User: The target is the branched-chain amino acid aminotransferase from an unclassified Sulfurospirillum, possibly only one domain of it.
Target sequence: MCLCFETIKIVDGVCENISFHQSRFNKTREKLFSSNQKIDLKNAIQAPLKGVYRAKVVYGNEIENIEIRAYEPRREFSRFLLKKADFEYAYKFLDRRALEQRHEGFDEVVFVKDELLTDTSIANIALLIDGVWKTPKSPLLKGTMRAKLLSDGMLQEENLSKSDIKIAQKFAIMNALMGFKILDNITIEEEN
The binder is a 64-residue minibinder.
Starting binder sequence: MILEEASFEYGDYYVYMKVFRDNNVLYALGLFESKTGDDPTILHFKINEEAAEVIERFIREKKT

The two are predicted to dock like this:
Amino acid sequence: MCLCFETIKIVDGVCENISFHQSRFNKTREKLFSSNQKIDLKNAIQAPLKGVYRAKVVYGNEIENIEIRAYEPRREFSRFLLKKADFEYAYKFLDRRALEQRHEGFDEVVFVKDELLTDTSIANIALLIDGVWKTPKSPLLKGTMRAKLLSDGMLQEENLSKSDIKIAQKFAIMNALMGFKILDNITIEEEN
Amino acid sequence: MILEEASFEYGDYYVYMKVFRDNNVLYALGLFESKTGDDPTILHFKINEEAAEVIERFIREKKT
């Protein structure tokens, strides 16, 4: 059984962007688990009233478990390794082994599929080109933060290649926990 | 529907536990808050009827 999960940021009792998480949760359950019984993520999550937490909701036809822990600071990201992706990750599967590629000496990978940039192992990406934040049209996984920022009109979908890295003014990564994070002084290097 | 719940102390933790049914599925929830002030952890997982009975008995024994 291929279980899926949602990672939801909780700030002072509020599940951030819950409607986007709910939408992905519903679509995944319908498509992969043939489930159309409504389960309300907000009601299922016991959100602590004070502080910043992450909730990991593991599910299939039904919720299997929820783990809520304090949100721990993330390491900085400065060196990225381009890696070819010959796999699919269109749903947020609990089994993340395909995303766990070797990148010794680097902080993260940026996956390339069919000659186009896609995602890091943990985040969607964006490039600032000619004053416009552009995000890959065909990412590996359609993240909830990406969906929100597209809905807000902050991002524009576009096919991006390795050559677009050279003309980009800025590089950003995004996921539900980090939000939209602009990274300065980074390198993106090709695999030998 | 909550079947059993209690708050109690266990070792270095303040603990809240419940067993409940939601959408016809049984769950156990535990909230663990360290007495030394660390942020709480909440664990919520699906259980079967046999596990529910064991956990409900444990919770009942912890009531004051």
The structures and the binding outcomes alike are computed predictions, and only experiments could confirm them. The first trial combines Leu43Lys and Phe45Leu, both on the binder's fourth strand. What happens?

Reply: Predicted binding is much weaker, so the starting design remains the working design. In the starting model, binder Leu43 lies against target Glu67 and binder Phe45 against target Asn65. With both mutations, the model no longer places the binder confidently, so no new contacts can be read. A lysine could in principle suit Glu67, so charge doesn't explain the loss. Leucine does give up the aromatic ring that covers Asn65, which may contribute, but the two changes aren't separated.

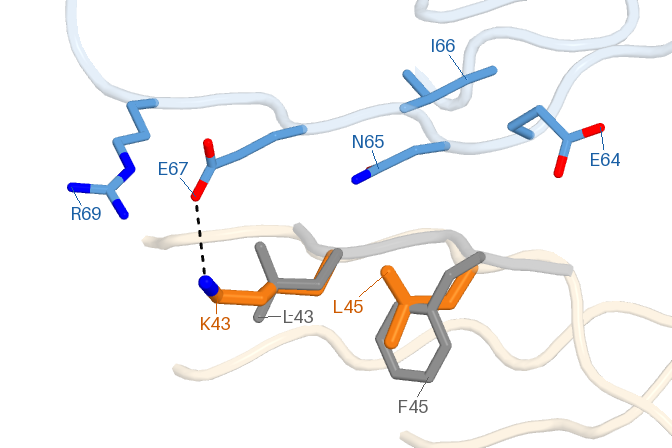
Leu43Lys and Phe45Leu near target Glu64, Asn65, Ile66, Glu67 and Arg69, with the old side chains gray, the new ones orange and the target's residues blue. These views use one predicted model apiece and draw its polar contacts as dashes; a bond that most other predictions lack is treated as absent in the text.

User: The next trial pairs Leu29Lys, on the third strand, with His44Tyr, on the fourth. How does it do?

Reply: This pair is predicted to impair binding severely, and the working design is unchanged. Binder Leu29 rests on target Gln46. Binder His44 sits against target Ile66, and the two residues' backbones are hydrogen-bonded to each other. Neither replacement has a dependable placement in the model. One likely factor is that lysine puts a charge where a nonpolar side chain had been packing, though the tyrosine could be just as responsible.

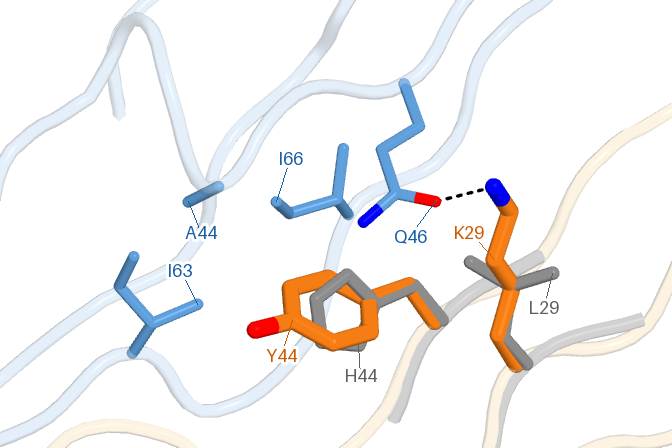
Leu29Lys and His44Tyr, with target Ala44, Gln46, Ile63 and Ile66.

User: What about Tyr27Arg on the third strand together with Phe45Lys on the fourth?

Reply: Predicted binding is again far weaker, and neither mutation is kept. Binder Tyr27 does two jobs in the working design: it packs on target Ile63, and its side chain hydrogen-bonds to that residue's backbone. Phe45 covers target Asn65. The variant's position on the target is too uncertain to show what replaces these contacts. Both mutations swap an aromatic ring for a flexible, positively charged chain, which probably costs packing, but the trial can't say which matters more.

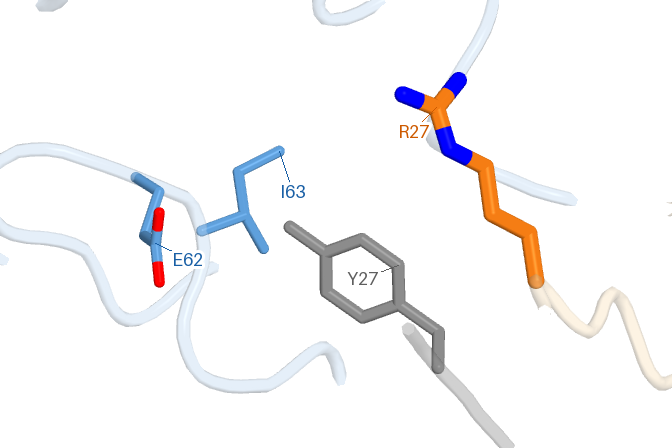
Tyr27Arg near target Glu62 and Ile63, with the variant laid onto the earlier design's pose.

User: Now the start of the fourth strand: Asp39Asn with Thr41Pro.

Reply: The pair is predicted to diminish binding by a large margin, so the working design stands. Binder Asp39 packs on target Ala70 and binder Thr41 on target Arg69, and neither contact can be traced in the uncertain model of the variant. Proline is the more suspicious change, since its ring restricts the backbone and often disturbs a strand. That remains an inference, because Asp39Asn came with it.

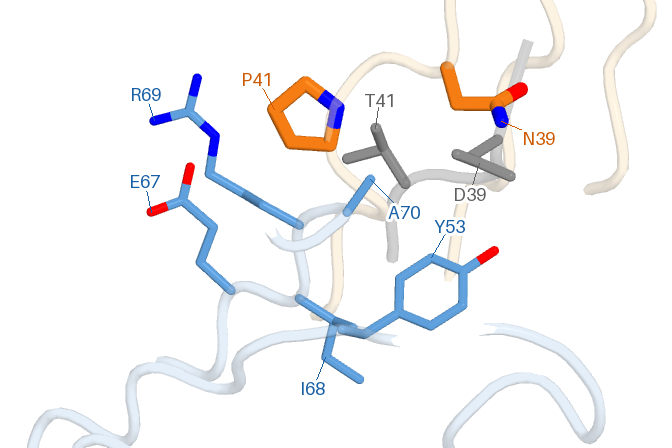
Asp39Asn and Thr41Pro, with target Tyr53, Glu67, Ile68, Arg69 and Ala70.

User: The following trial tries Tyr27Ile and His44Met. Does making both positions nonpolar help?

Reply: No, predicted binding is much weaker, and the working design carries on without them. Tyr27 again stands to lose its side-chain hydrogen bond to the backbone of target Ile63, because isoleucine has no hydroxyl group. That may be part of the problem. His44 packs on target Ile66 and shares backbone hydrogen bonds with it, but what methionine does there is unclear, as the model finds no trustworthy placement. The pair leaves the blame undivided.

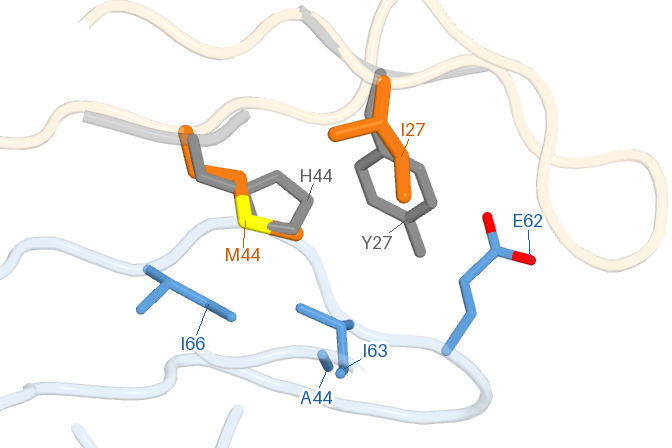
Tyr27Ile and His44Met near target Ala44, Glu62, Ile63 and Ile66, with the variant laid onto the earlier design's pose.

User: Position 44 comes up again, with His44Phe, alongside Val25His on the third strand. What is the result?

Reply: These mutations are predicted to weaken binding greatly, and the working design doesn't change. Binder Val25 packs on target Glu62, while His44 keeps its place against target Ile66. The variant's interface can't be resolved with confidence. Phenylalanine is nonpolar, like Ile66, so polarity alone doesn't account for a problem there; its bulky, rigid ring may fit poorly. Val25His could equally be the cause.

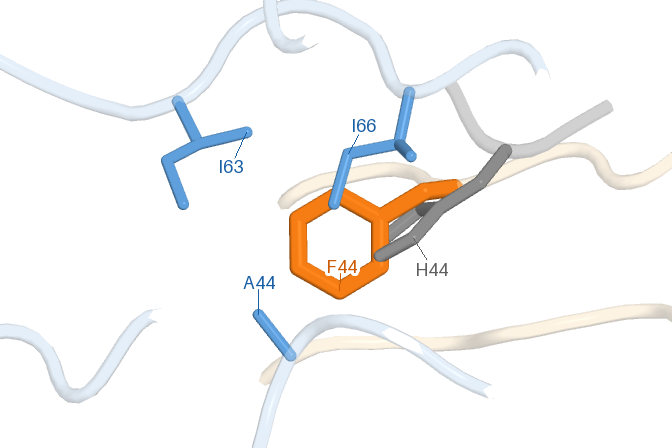
His44Phe, with target Ala44, Ile63 and Ile66.

User: Next is a single mutation, Glu33Gln, at the end of the third strand.

Reply: Predicted binding is reduced, plainly but less drastically than in the trials so far, so Glu33 stays. This residue has no lasting contact with the target in the working design. Glutamine is similar in size but removes the negative charge, and the resulting pose is uncertain. The contacts don't explain why the change matters.

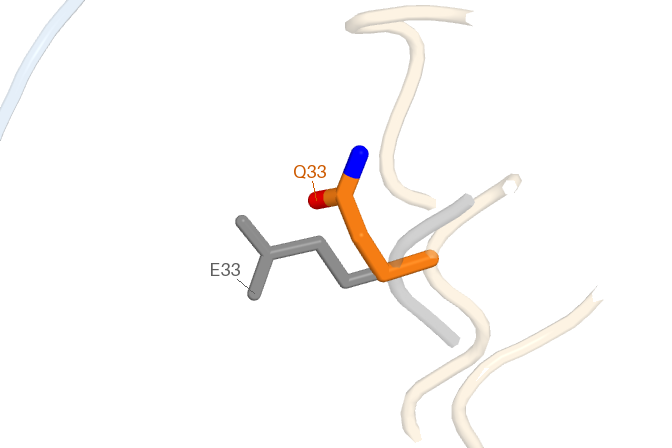
Glu33Gln, with no target residue close enough to be drawn.

User: Then Lys46Arg, on the fourth strand, which keeps the positive charge. Is it a harmless swap?

Reply: It isn't: the mutation is predicted to impair binding, again by a plain margin, and lysine is retained. Binder Lys46 forms salt bridges with target Glu62 and Glu64, packs on both, and is also tied to Glu64 through the backbones. Arginine could still satisfy the charges, so charge alone can't explain the result. Its larger head group may fit less well, but the model of the variant is too uncertain to show it.

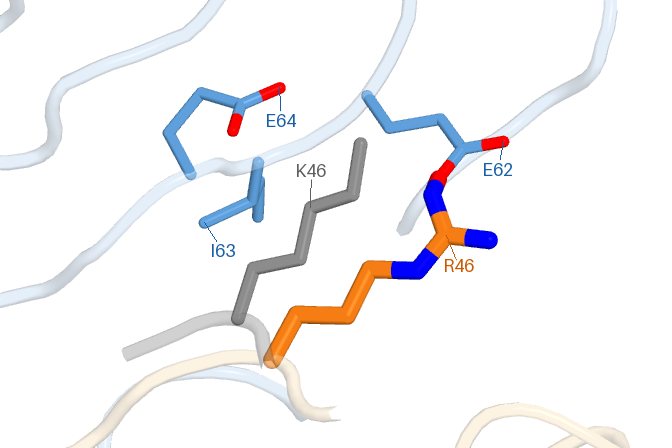
Lys46Arg, with target Glu62, Ile63 and Glu64.

User: The next trial is Pro40Phe, on its own, early in the fourth strand.

Reply: Predicted binding is far weaker, and proline remains in the working design. Binder Pro40 packs on target Tyr53. A phenylalanine might seem a good partner for that aromatic residue, yet the predicted complex loses its well-defined arrangement. The new side chain is much larger, so crowding is a reasonable guess, though no modelled contact confirms it.

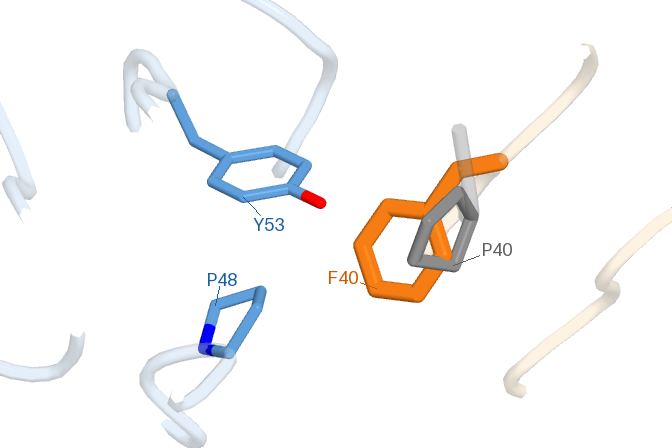
Pro40Phe near target Pro48 and Tyr53, with the variant laid onto the earlier design's pose.

User: Position 40 is tried again, now as Pro40Ala, together with Ile42Val two residues along.

Reply: Predicted binding is much stronger, and both mutations enter the working design. Ala40 still packs on target Tyr53, and it now also touches target Pro48 and forms a backbone hydrogen bond to Tyr53. Val42 gives up Ile42's contact with target Gln46 but keeps its packing on Pro48 and Ile68 and its backbone pairing with Ile68. Asp39's contact with target Ala70 is lost. Smaller side chains may let this stretch sit better against the target, though the trial doesn't divide the credit.

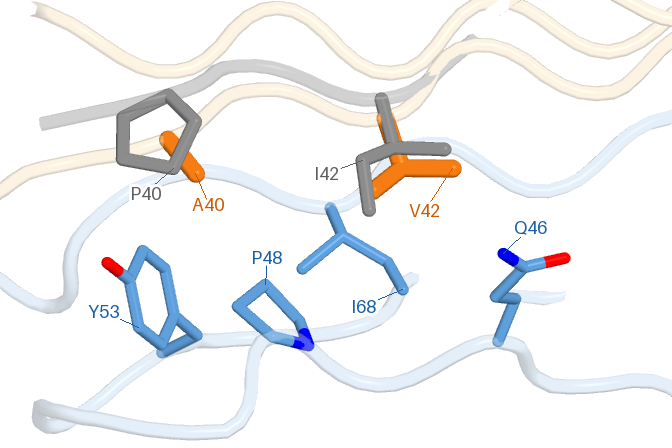
Pro40Ala and Ile42Val, with target Gln46, Pro48, Tyr53 and Ile68.

User: On that new working design, what does Leu29Glu do by itself?

Reply: It is predicted to diminish binding strongly, so Leu29 is kept. Binder Leu29 packs on target Gln46, and with glutamate in its place the model loses confidence in how the binder sits. This time no second mutation shares the blame. A charged side chain probably can't replace leucine's nonpolar packing here.

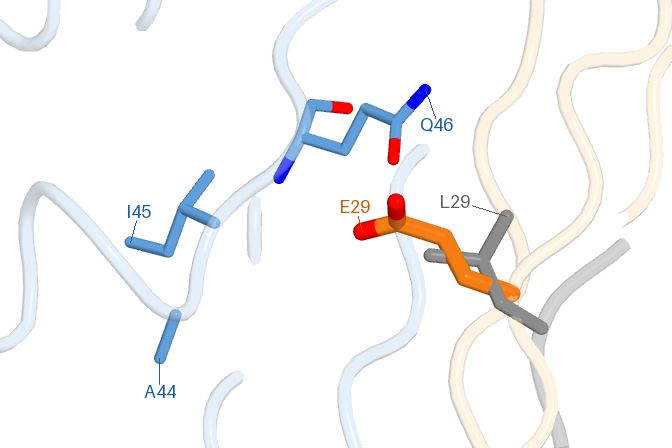
Leu29Glu near target Ala44, Ile45 and Gln46, with the variant laid onto the earlier design's pose.

User: And Leu43Trp, a larger nonpolar side chain on the fourth strand?

Reply: Predicted binding is greatly reduced, and the working design keeps its leucine. Leu43 lies along target Glu67. Tryptophan offers more surface, but the model can't settle on a pose that uses it. Its size is the likeliest difficulty, since it remains largely nonpolar.

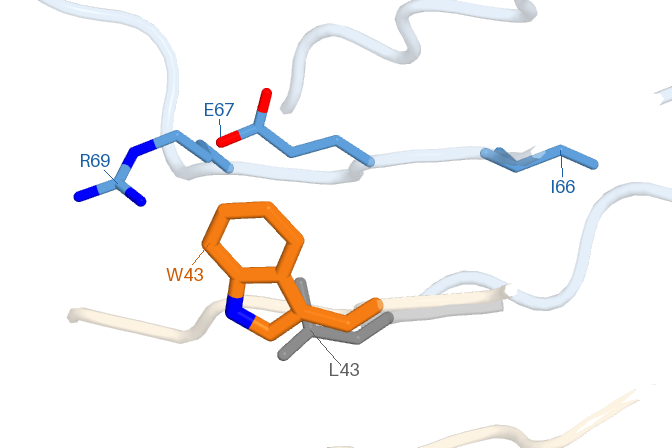
Leu43Trp, with target Ile66, Glu67 and Arg69.

User: Next come Tyr27Trp and Lys46Gln together. How do they fare?

Reply: Together they are predicted to weaken binding by a wide margin, and both are dropped. Tyr27 packs on target Ile63 and hydrogen-bonds to its backbone, while Lys46 bridges target Glu62 and Glu64. Tryptophan keeps an aromatic surface but lacks tyrosine's hydroxyl, and glutamine has no charge with which to form salt bridges. Either loss could hurt; the trial doesn't show which dominates, and the variant has no clear pose to inspect.

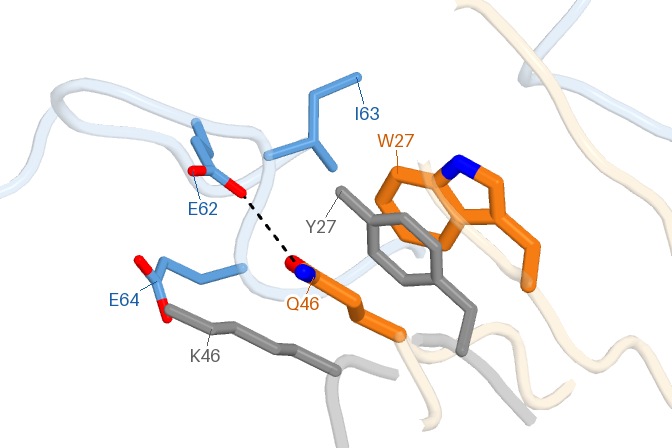
Tyr27Trp and Lys46Gln, with target Glu62, Ile63 and Glu64.

User: The third strand is changed again, with Leu29Asn and Leu31Phe.

Reply: Predicted binding is much weaker, leaving the working design as it was. Leu29 has its contact with target Gln46, whereas Leu31 has no steady contact with the target at all. Asparagine is polar and shorter than leucine, so it probably loses nonpolar packing. Any effect of Leu31Phe would have to be indirect and can't be told apart here.

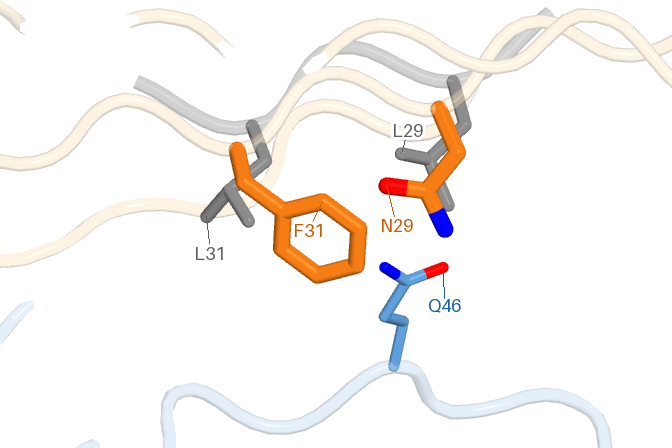
Leu29Asn and Leu31Phe near target Gln46, with the variant laid onto the earlier design's pose.

User: Now His44Met is tested alone. It was paired with Tyr27Ile before, so what does it do without that partner?

Reply: Here it is predicted to improve binding, by a plain margin, and it joins the working design. Met44 keeps both the packing on target Ile66 and the backbone pairing with it. What disappears is a hydrogen bond from His44's side chain to the backbone of target Ala44. A flexible, nonpolar side chain may suit Ile66 well enough to outweigh that loss. The earlier failure therefore casts more suspicion on Tyr27Ile, but the working design has changed since then, so the comparison isn't clean.

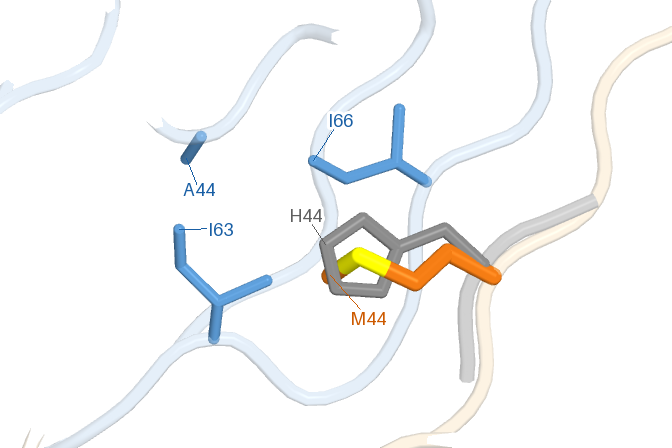
His44Met, with target Ala44, Ile63 and Ile66.

User: What follows is Lys46Asp, which reverses the charge at that position.

Reply: Predicted binding is far weaker, and Lys46 stays. The lysine's salt bridges are with target Glu62 and Glu64, both negatively charged. Aspartate would probably repel them instead of attracting them, which fits the loss of a confident pose.

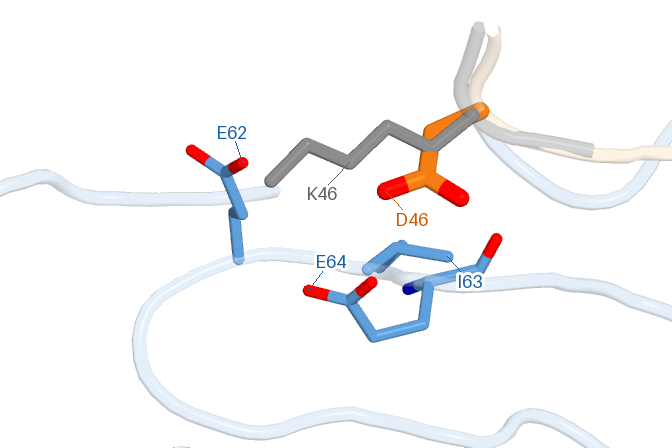
Lys46Asp near target Glu62, Ile63 and Glu64, with the variant laid onto the earlier design's pose.

User: The next pair is Asp22Ile, on the second strand, and Asp39Ile, on the fourth. Does replacing two acids with isoleucine work?

Reply: It does in the model: the pair is predicted to boost binding plainly, and both mutations are carried forward. Asp22 has no steady contact with the target, whereas Ile22 packs on target Ile39 and Ala44. At binder position 39, both the old and the new residue only graze target Tyr53 and Ala70. The new nonpolar packing at position 22 is the clearest visible gain, but neither mutation is tested alone.

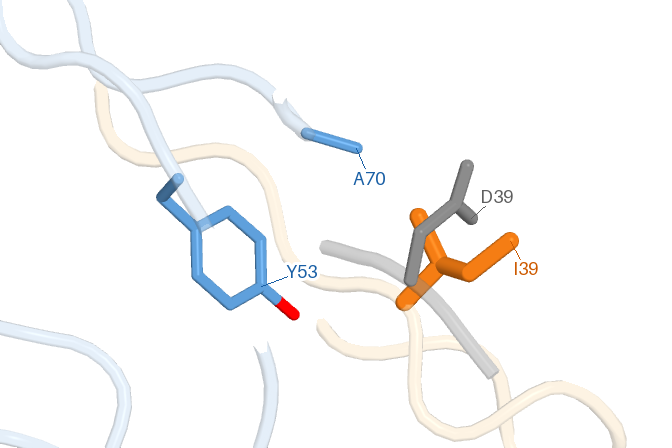
Asp39Ile, with target Tyr53 and Ala70.

User: And Tyr16Asn, also on the second strand?

Reply: Predicted binding is weaker, by a plain margin, so Tyr16 is kept. Its contact with target Gln46 is only marginal, and Asn16 has no steady contact at all. Losing the larger aromatic side chain may matter, though so slight a contact explains the result only partly.

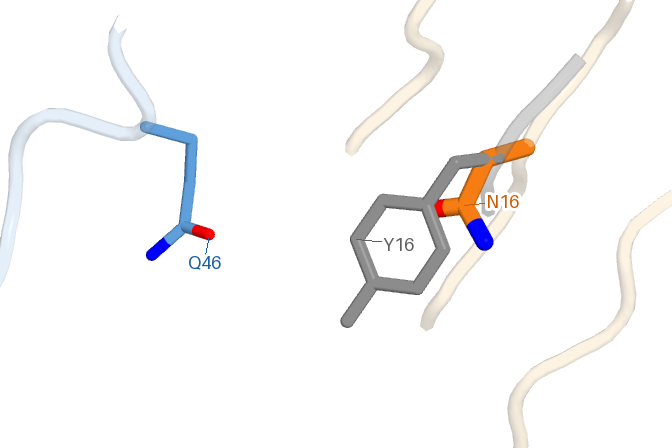
Tyr16Asn, with target Gln46.

User: Which design is the overall best, then?

Reply: It is the working design left after Tyr16Asn is rejected. It carries Asp22Ile, Asp39Ile, Pro40Ala, Ile42Val and His44Met, and its predicted binding is far stronger than the starting design's.
Final binder sequence: MILEEASFEYGDYYVYMKVFRINNVLYALGLFESKTGDIATVLMFKINEEAAEVIERFIREKKT

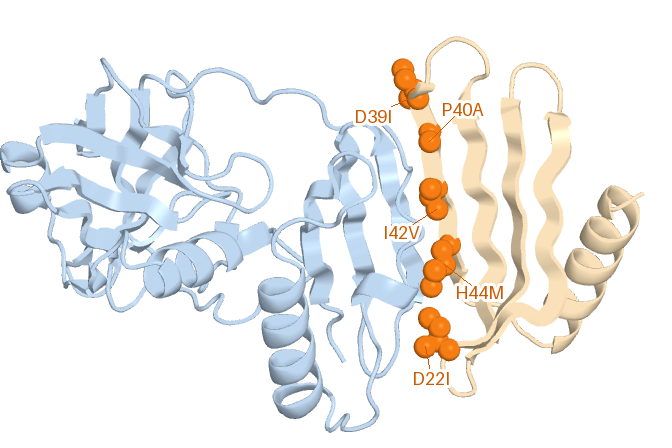
The whole final complex, with the target pale blue, the binder pale orange and the side chains that differ from the start shown as orange spheres.

User: What does this target want from a binder?

Reply: The predictions favor a fourth strand that pairs with the target through its backbone, at Val42 with target Ile68, Met44 with Ile66 and Lys46 with Glu64. Small side chains do well at 40 and 42, where alanine and valine came in together; phenylalanine at 40 fails alone. Position 44 favors flexible, nonpolar methionine, while tyrosine and phenylalanine fail there only in pairs.

Position 46 needs lysine specifically, facing target Glu62 and Glu64. Even arginine is predicted to be worse, and aspartate much worse. Leucine is favored at 29, against Gln46: glutamate fails alone, and lysine and asparagine fail in pairs. Leucine is also the best choice tried at 43, beside Glu67, where tryptophan is too much.

Tyr27 is worth keeping for its packing and hydrogen bond at Ile63, although every replacement there was tested with a partner. Isoleucine at 22 adds nonpolar contact with target Ile39 and Ala44, but its share of the gain isn't isolated from that of Asp39Ile. The final model also has Lys18 hydrogen-bonding to Gln46 and Asn23 to the backbone of Lys38, contacts no trial has probed.

The things to avoid are bulky side chains at 40 and 43, charge at 29, and any loss of positive charge at 46. Proline at 41 is a risk too, with the doubt that it was tried only alongside Asp39Asn. Residues with little or no target contact, such as Glu33 and Tyr16, still deserve caution, since changing either is predicted to reduce binding.